The starting design is a nanobody that sits against a largely helical face of a TIGR02647 family protein from Parachlamydiaceae bacterium.

Target: MGNKSHTKDEKLMVCLYETALEANDVHAQFSRYDIGGKIGLHPKGIDTICVLLLQANFIKKGDQDKILLTKNGEELVHRLLRE

Starting nanobody: QVQLQESGGGLVQPGGSLRLSCAASGRLSSNYVMSWFRQAPGKEREFVAVALWDGDETFYADSVQGRFTVSRDDAKNTVYLQMNSLKPEDTAVYYCAIALRGLNLTNYDYWGQGTQVTVSA

Predicted starting complex, target first:
């Protein structure tokens, strides 16, 4: 929980990554609404961000409403966490 | 304030190539991100490519991966989009956009006016 300010899409990516690390699988799937909810996003905002992250190949769809990091997404998060 | 000017659009046959340019003028922060988007008639605007500030990290939408290449010339504050193996579905107005503080796929600070790319069979 550093003092660095992240945008909403960056917060979603970081939250997904940290949640996946706690599950011991960086590419584990989670509900996009559970992840977005943890960082205070409204469902419409979550949907909008996820459409763009999917198009950019930073995440991919899992079962139902779930999302998971791609290899590109993991690389992006490593960049975001490096100070 | 920052102004963005796209250029390099035009008419090309399928399989052809074009190179788009986006020149930024004005005051830029040190960690800005420039991205390319496109919008075809009757469709939502979609992400195409992004070049991060240091130029070594580029990311692409699945629909253009392997065909398009984004690059930067920091001395000119210019970003390029090399488009190869063009298809009719690449027909769109192409926009560049700049986010002054990191990656921000949903809220870019400034947008260019767009340049038309038409790929006609």
């Amino acid at each position: 929980m550093g003092n660095k300010s992240h945008t909403k899409d960056e917060k979603l990516m970081v939250c997904l990554y940290e949640t996946a690390l706690e599950a011991n699988d960086v590419h584990a799937q989670f509900s996009r609404y559970d992840i977005g909810g943890k960082i205070g996003l409204h469902p419409k905002g979550i949907d909008t961000i996820c459409v763009l992250l999917l198009q950019a190949n930073f995440i991919k769809k899992g079962d139902q409403d779930k999302i998971l990091l791609t290899k590109n997404g993991e690389e992006l998060v490593h960049r975001l966490l490096r100070e | 304030q920052v102004q963005l000017q796209e250029s390099g659009g035009g008419l090309v046959q399928p399989g052809g190539s074009l190179r788009l340019s986006c020149a930024a003028s004005g005051r830029l922060s040190s960690n800005y991100v420039m991205s390319w988007f496109r919008q075809a008639p009757g469709k939502e605007r979609e992400f195409v490519a992004v070049a991060l500030w240091d130029g070594d990290e580029t990311f692409y939408a699945d629909s253009v991966q392997g065909r398009f290449t984004v690059s930067r010339d920091d001395a000119k504050n210019t970003v390029y989009l090399q488009m190869n193996s063009l298809k009719p579905e690449d027909t769109a107005v192409y926009y560049c956009a700049i986010a002054l503080r990191g990656l921000n796929l949903t809220n870019y600070d400034y947008w260019g006016q767009g340049t038309q790319v038409t790929v006609s069979a």

Residues are numbered sequentially along each chain, not by an antibody scheme. The binder's CDR3 lies across the target's T7, D9 and E10 and a hydrophobic patch including L52, L53, F58 and L76. CDR2 reaches the target's F58, N72 and R79, while the framework meets Q55 through N57.

Plausible as they may look, all structures and binding effects here are predictions, not measurements. Each trial makes one change to the reference, the best design so far.

## Trial 1: L103A

In CDR3, L103 packs against the target's E10 and L76, and its backbone hydrogen-bonds to T7 and E10. With alanine, predicted affinity falls. The variant has no reliable pose, suggesting that the leucine side chain helps seat the loop.

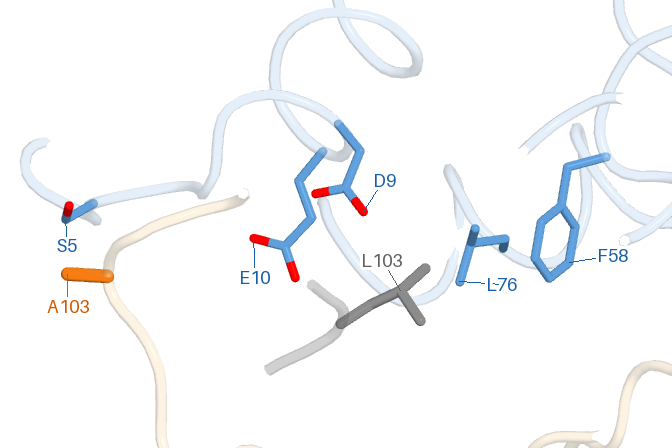
L103A, overlaid on the reference pose near the target's E10, F58 and L76, with the old side chain gray, the new one orange and target residues blue. These views use one predicted model apiece and draw its polar contacts as dashes; the description keeps to bonds found in a majority of the models.

## Trial 2: F59S

F59, in CDR2, rests on the target's F58 and N72. Serine raises predicted affinity and enters the reference. It still touches F58 and adds hydrogen bonds to N72 and the A56 backbone, while binder V50 and L52 now reach F58. A small polar residue probably satisfies this spot and lets its neighbours approach.

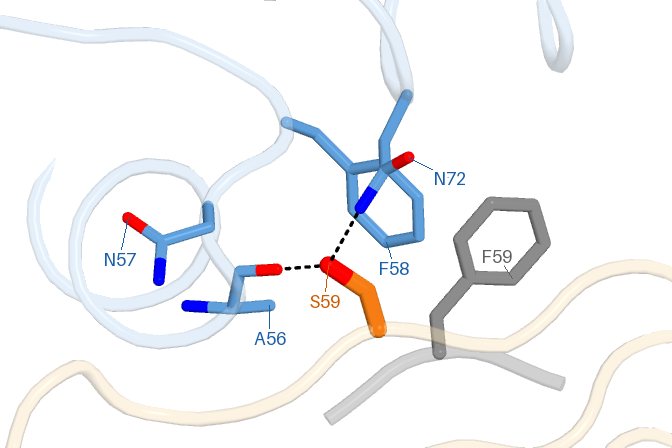
F59S beside the target's A56, F58 and N72.

## Trial 3: L103V

L103 now lies against the target's D9, E10 and F58, keeping its backbone bonds. Computed binding goes down sharply with valine. No dependable pose emerges; the shorter, branched side chain may not reach far enough.

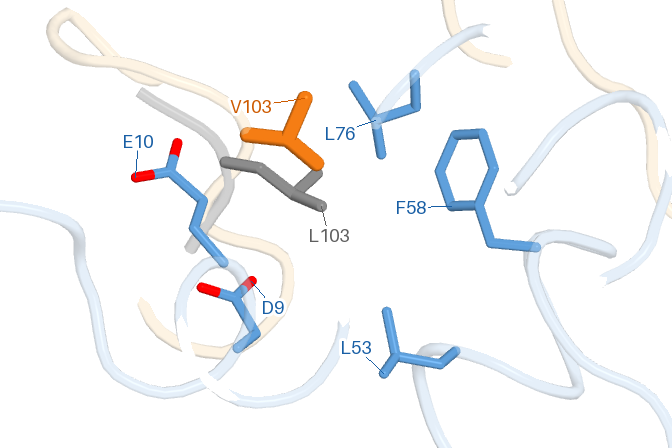
L103V with the target's D9, E10, F58 and L76.

## Trial 4: E57A

E57 in CDR2 forms a salt bridge with the target's R79. In the predictions, alanine scores above the reference and is carried forward. It packs against R79, and binder L103 regains the target's L76. Since binder D54 also pairs with R79, another acid may add little for the cost of shedding its water.

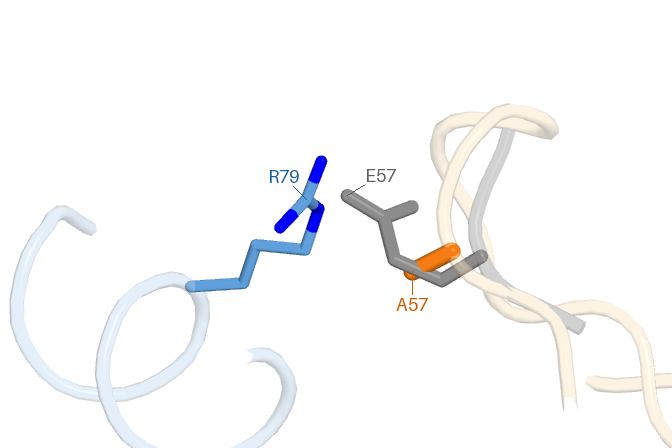
E57A next to the target's R79.

## Trial 5: G102Y

G102 in CDR3 only grazes the target's T7 and E10. Predicted affinity falls with tyrosine. The ring meets T7, but neighbouring L103 loses the target's F58, so the loop may need glycine's flexibility or small size.

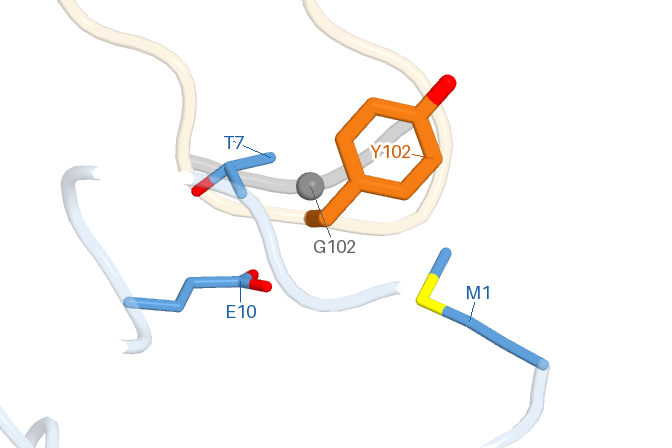
G102Y near the target's T7 and E10.

## Trial 6: T106N

T106, also in CDR3, contacts the target's T48, I49 and L52. Computed binding goes up, and N106 joins the reference. Asparagine gives up I49, keeps the other contacts and hydrogen-bonds to the T48 backbone, the likely source of the gain.

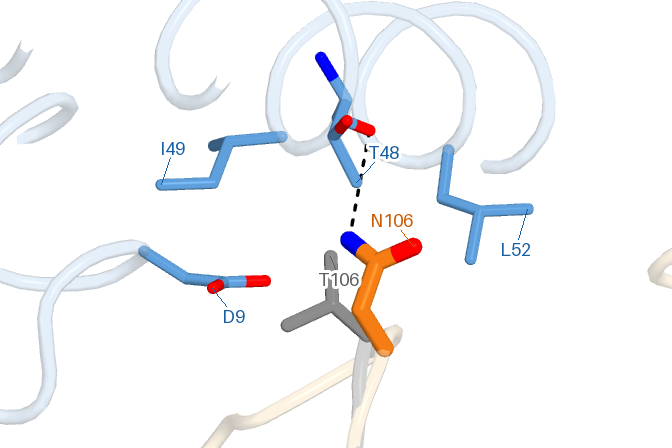
T106N against the target's T48, I49 and L52.

## Trial 7: R101E

R101 in CDR3 just brushes the target's T7. Reversing its charge leaves predicted affinity about the same, and the reference keeps arginine. Glutamate is equally peripheral, which probably explains the indifference.

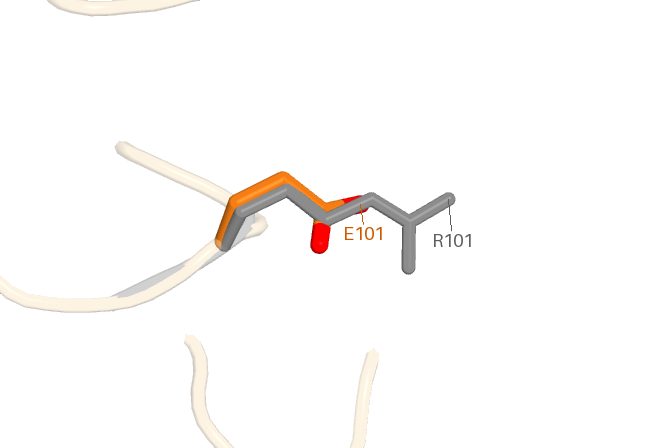
R101E, with no target residue close enough to draw.

## Trial 8: S59F

S59 touches the target's F58 and hydrogen-bonds to N72 and the A56 backbone. Restoring phenylalanine sends computed binding far down. The ring spreads across F58, N72, E75 and L76 but cannot make serine's bonds, and binder V50 loses F58. Here, broader contact seems a poor substitute for a close polar fit.

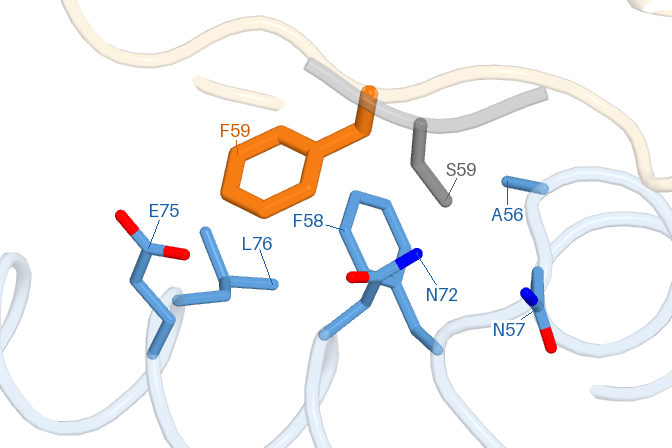
S59F among the target's A56, F58, N72, E75 and L76.

## Trial 9: N106I

N106 lies on the target's T48 and L52, bonded to the T48 backbone. The isoleucine variant is predicted to score below the reference. Like the original threonine, it touches I49 but lacks that bond, supporting the idea that the amide matters more than extra packing.

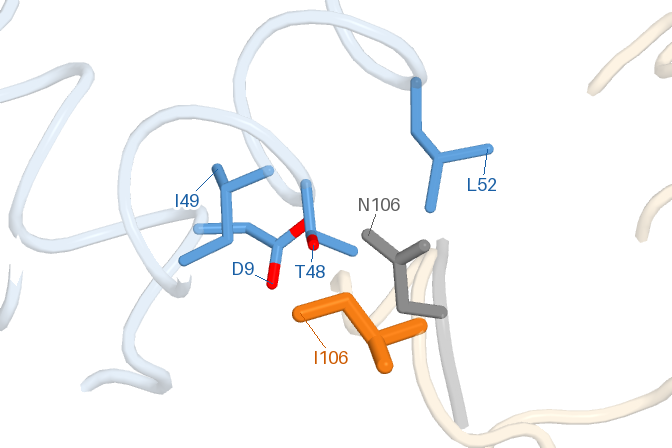
N106I alongside the target's T48, I49 and L52.

## Trial 10: Y108A

Y108 in CDR3 has no consistent contact with the target. Predicted affinity rises with alanine, so this design becomes the reference. A108 makes no steady contact either, though binder F47 gains a backbone hydrogen bond to the target's Q55, and N104 meets T7. The effect is presumably indirect; the contacts do not reveal how it arises.

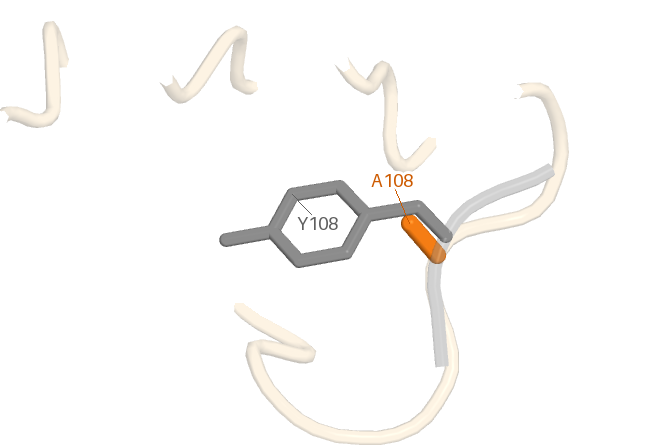
Y108A, with no target residue near enough to show.

## Trial 11: L52I

The binder's L52, in CDR2, packs against the target's L76. Computed binding goes down with its isomer, isoleucine. I52 only skims F58 and L76, and binder W53 loses its hydrogen bond to the target's E83. Branching nearer the backbone may shift the loop.

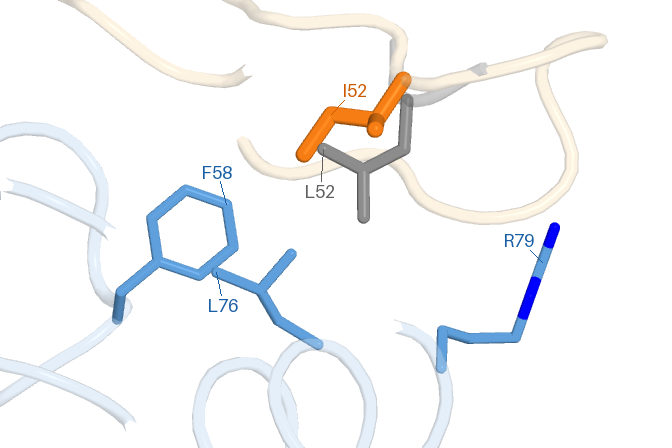
L52I near the target's F58, L76 and R79.

## Trial 12: N104Y

N104 in CDR3 leans on the target's T7. Tyrosine brings a large fall in predicted affinity. It also touches T7, but binder L105 loses the target's L53, and N106 its bond to T48. The bulky ring probably unsettles the rest of the loop.

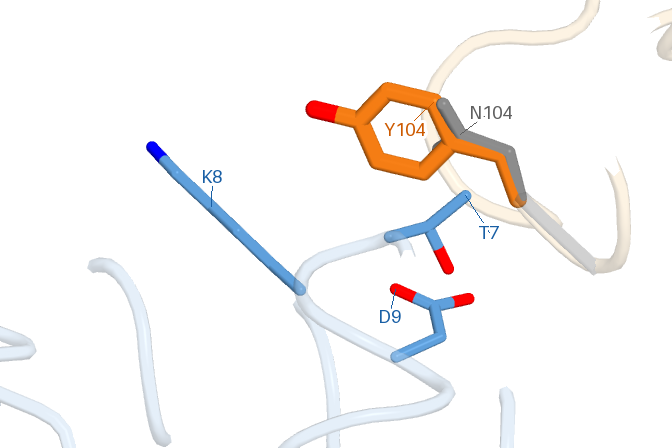
N104Y by the target's T7, K8 and D9.

## Trial 13: L105F

L105 in CDR3 nestles against the target's L52 and L53, with a backbone hydrogen bond to D9. Phenylalanine scores far below the reference in the predictions. It contacts the target's L52, A56 and F58, losing L53 and the D9 bond, as though too large to settle where leucine sits.

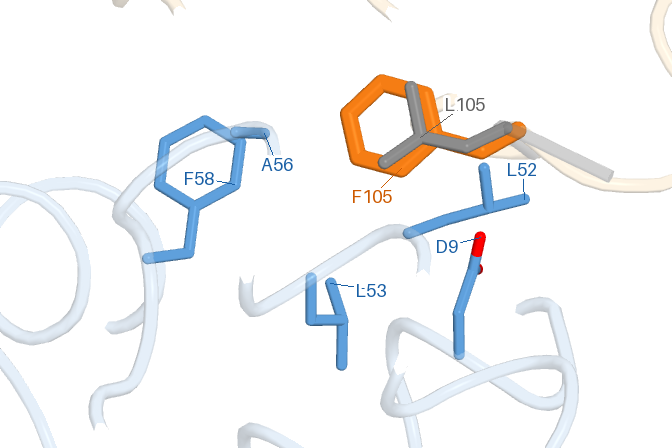
L105F with the target's D9, L52, L53, A56 and F58.

## Trial 14: L103I

L103 spans the target's D9, E10, F58 and L76, with backbone bonds to T7 and E10. Predicted affinity falls steeply with isoleucine. Only the D9 and L76 contacts survive, and those bonds disappear. Taken with alanine and valine, this suggests that the site needs leucine's shape as well as its size.

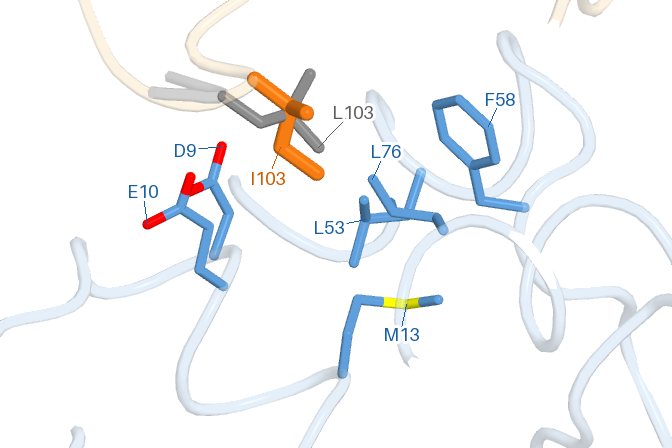
L103I amid the target's D9, E10, F58 and L76.

## Trial 15: V50W

V50 in CDR2 sits against the target's F58. With tryptophan, computed binding goes down a long way. W50 reaches both F58 and L76, but binder L52 loses L76 and framework F47 loses Q55. The large ring appears to crowd out existing contacts.

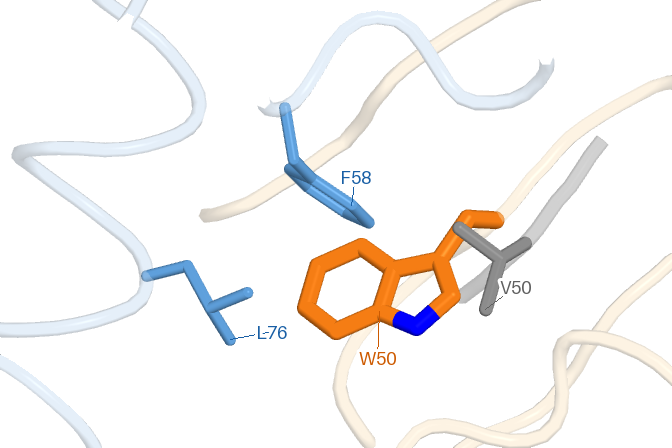
V50W beside the target's F58 and L76.

## Trial 16: L52N

Binder L52, which rests on the target's L76, becomes asparagine. Predicted affinity falls greatly, and the pose is too uncertain to interpret. An amide probably suits this oily surface poorly, and the isoleucine result suggests that shape also counts.

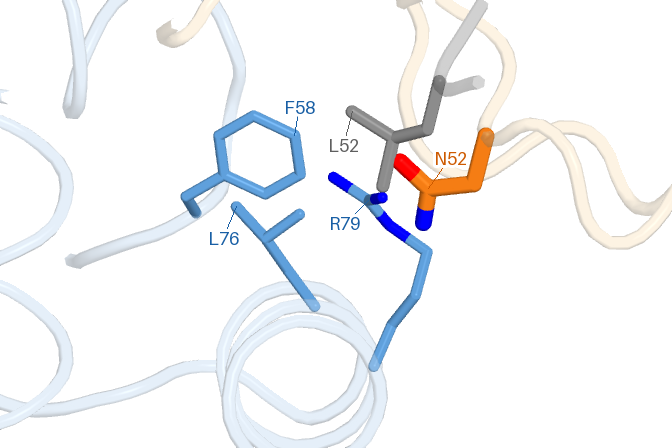
L52N with the target's F58, L76 and R79.

## Trial 17: L105S

L105, lying against the target's L52 and L53 and backbone-bonded to D9, becomes serine. Computed binding goes down markedly, with no trustworthy pose. Serine likely leaves the hydrophobic patch uncovered; with phenylalanine also disfavoured, a medium aliphatic side chain seems to fit best.

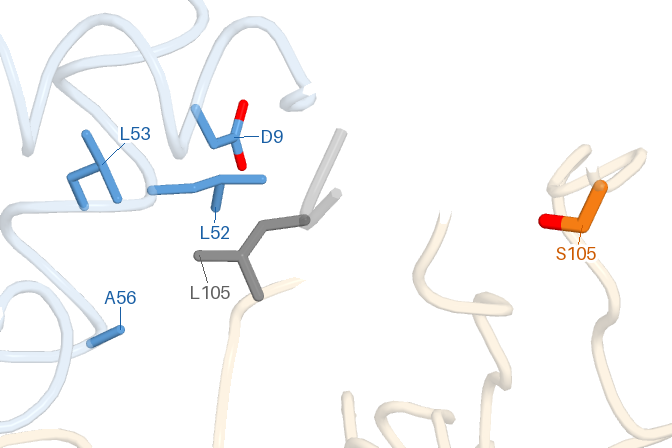
L105S, overlaid on the reference pose near the target's D9, L52, L53 and A56.

## The final design

The best design is the reference from trial 10, carrying E57A, F59S, T106N and Y108A. Its predicted affinity is far above that of the start, and its interface is modelled with confidence.

Final nanobody: QVQLQESGGGLVQPGGSLRLSCAASGRLSSNYVMSWFRQAPGKEREFVAVALWDGDATSYADSVQGRFTVSRDDAKNTVYLQMNSLKPEDTAVYYCAIALRGLNLNNADYWGQGTQVTVSA

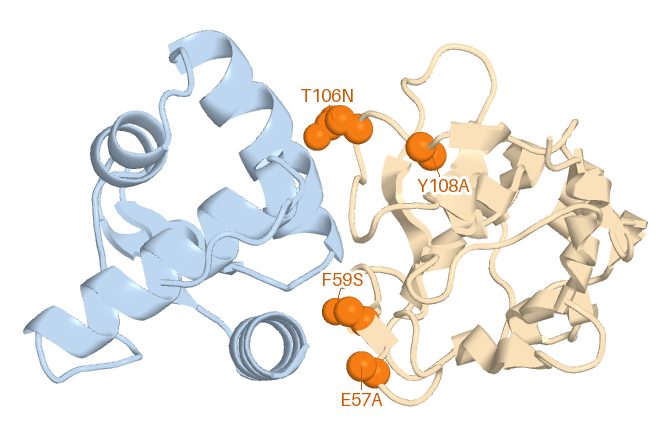
The final complex, with the target pale blue, the binder pale orange and the side chains that differ from the start as orange spheres.

## What this target wants

The predictions favor a closely fitted hydrophobic centre: binder leucines at 52, 103 and 105 and valine at 50, covering the target's L52, L53, F58 and L76. The CDR3 backbone anchors this arrangement by bonding to the target's T7, D9 and E10.

Around that centre, they favor compact polar side chains that reach the target's backbone, with serine at binder position 59 and asparagine at 106. Alanine is preferred at 57 and 108, while charge at 101 seems to matter little. Binder D54 pairs with the target's R79, W53 meets R79, L80 and E83, and the framework holds Q55 through N57, though these binder residues are untested.

The predictions argue against aromatic rings at binder positions 50, 59, 102, 104 and 105, and against shrinking or reshaping the central leucines, even to isoleucine.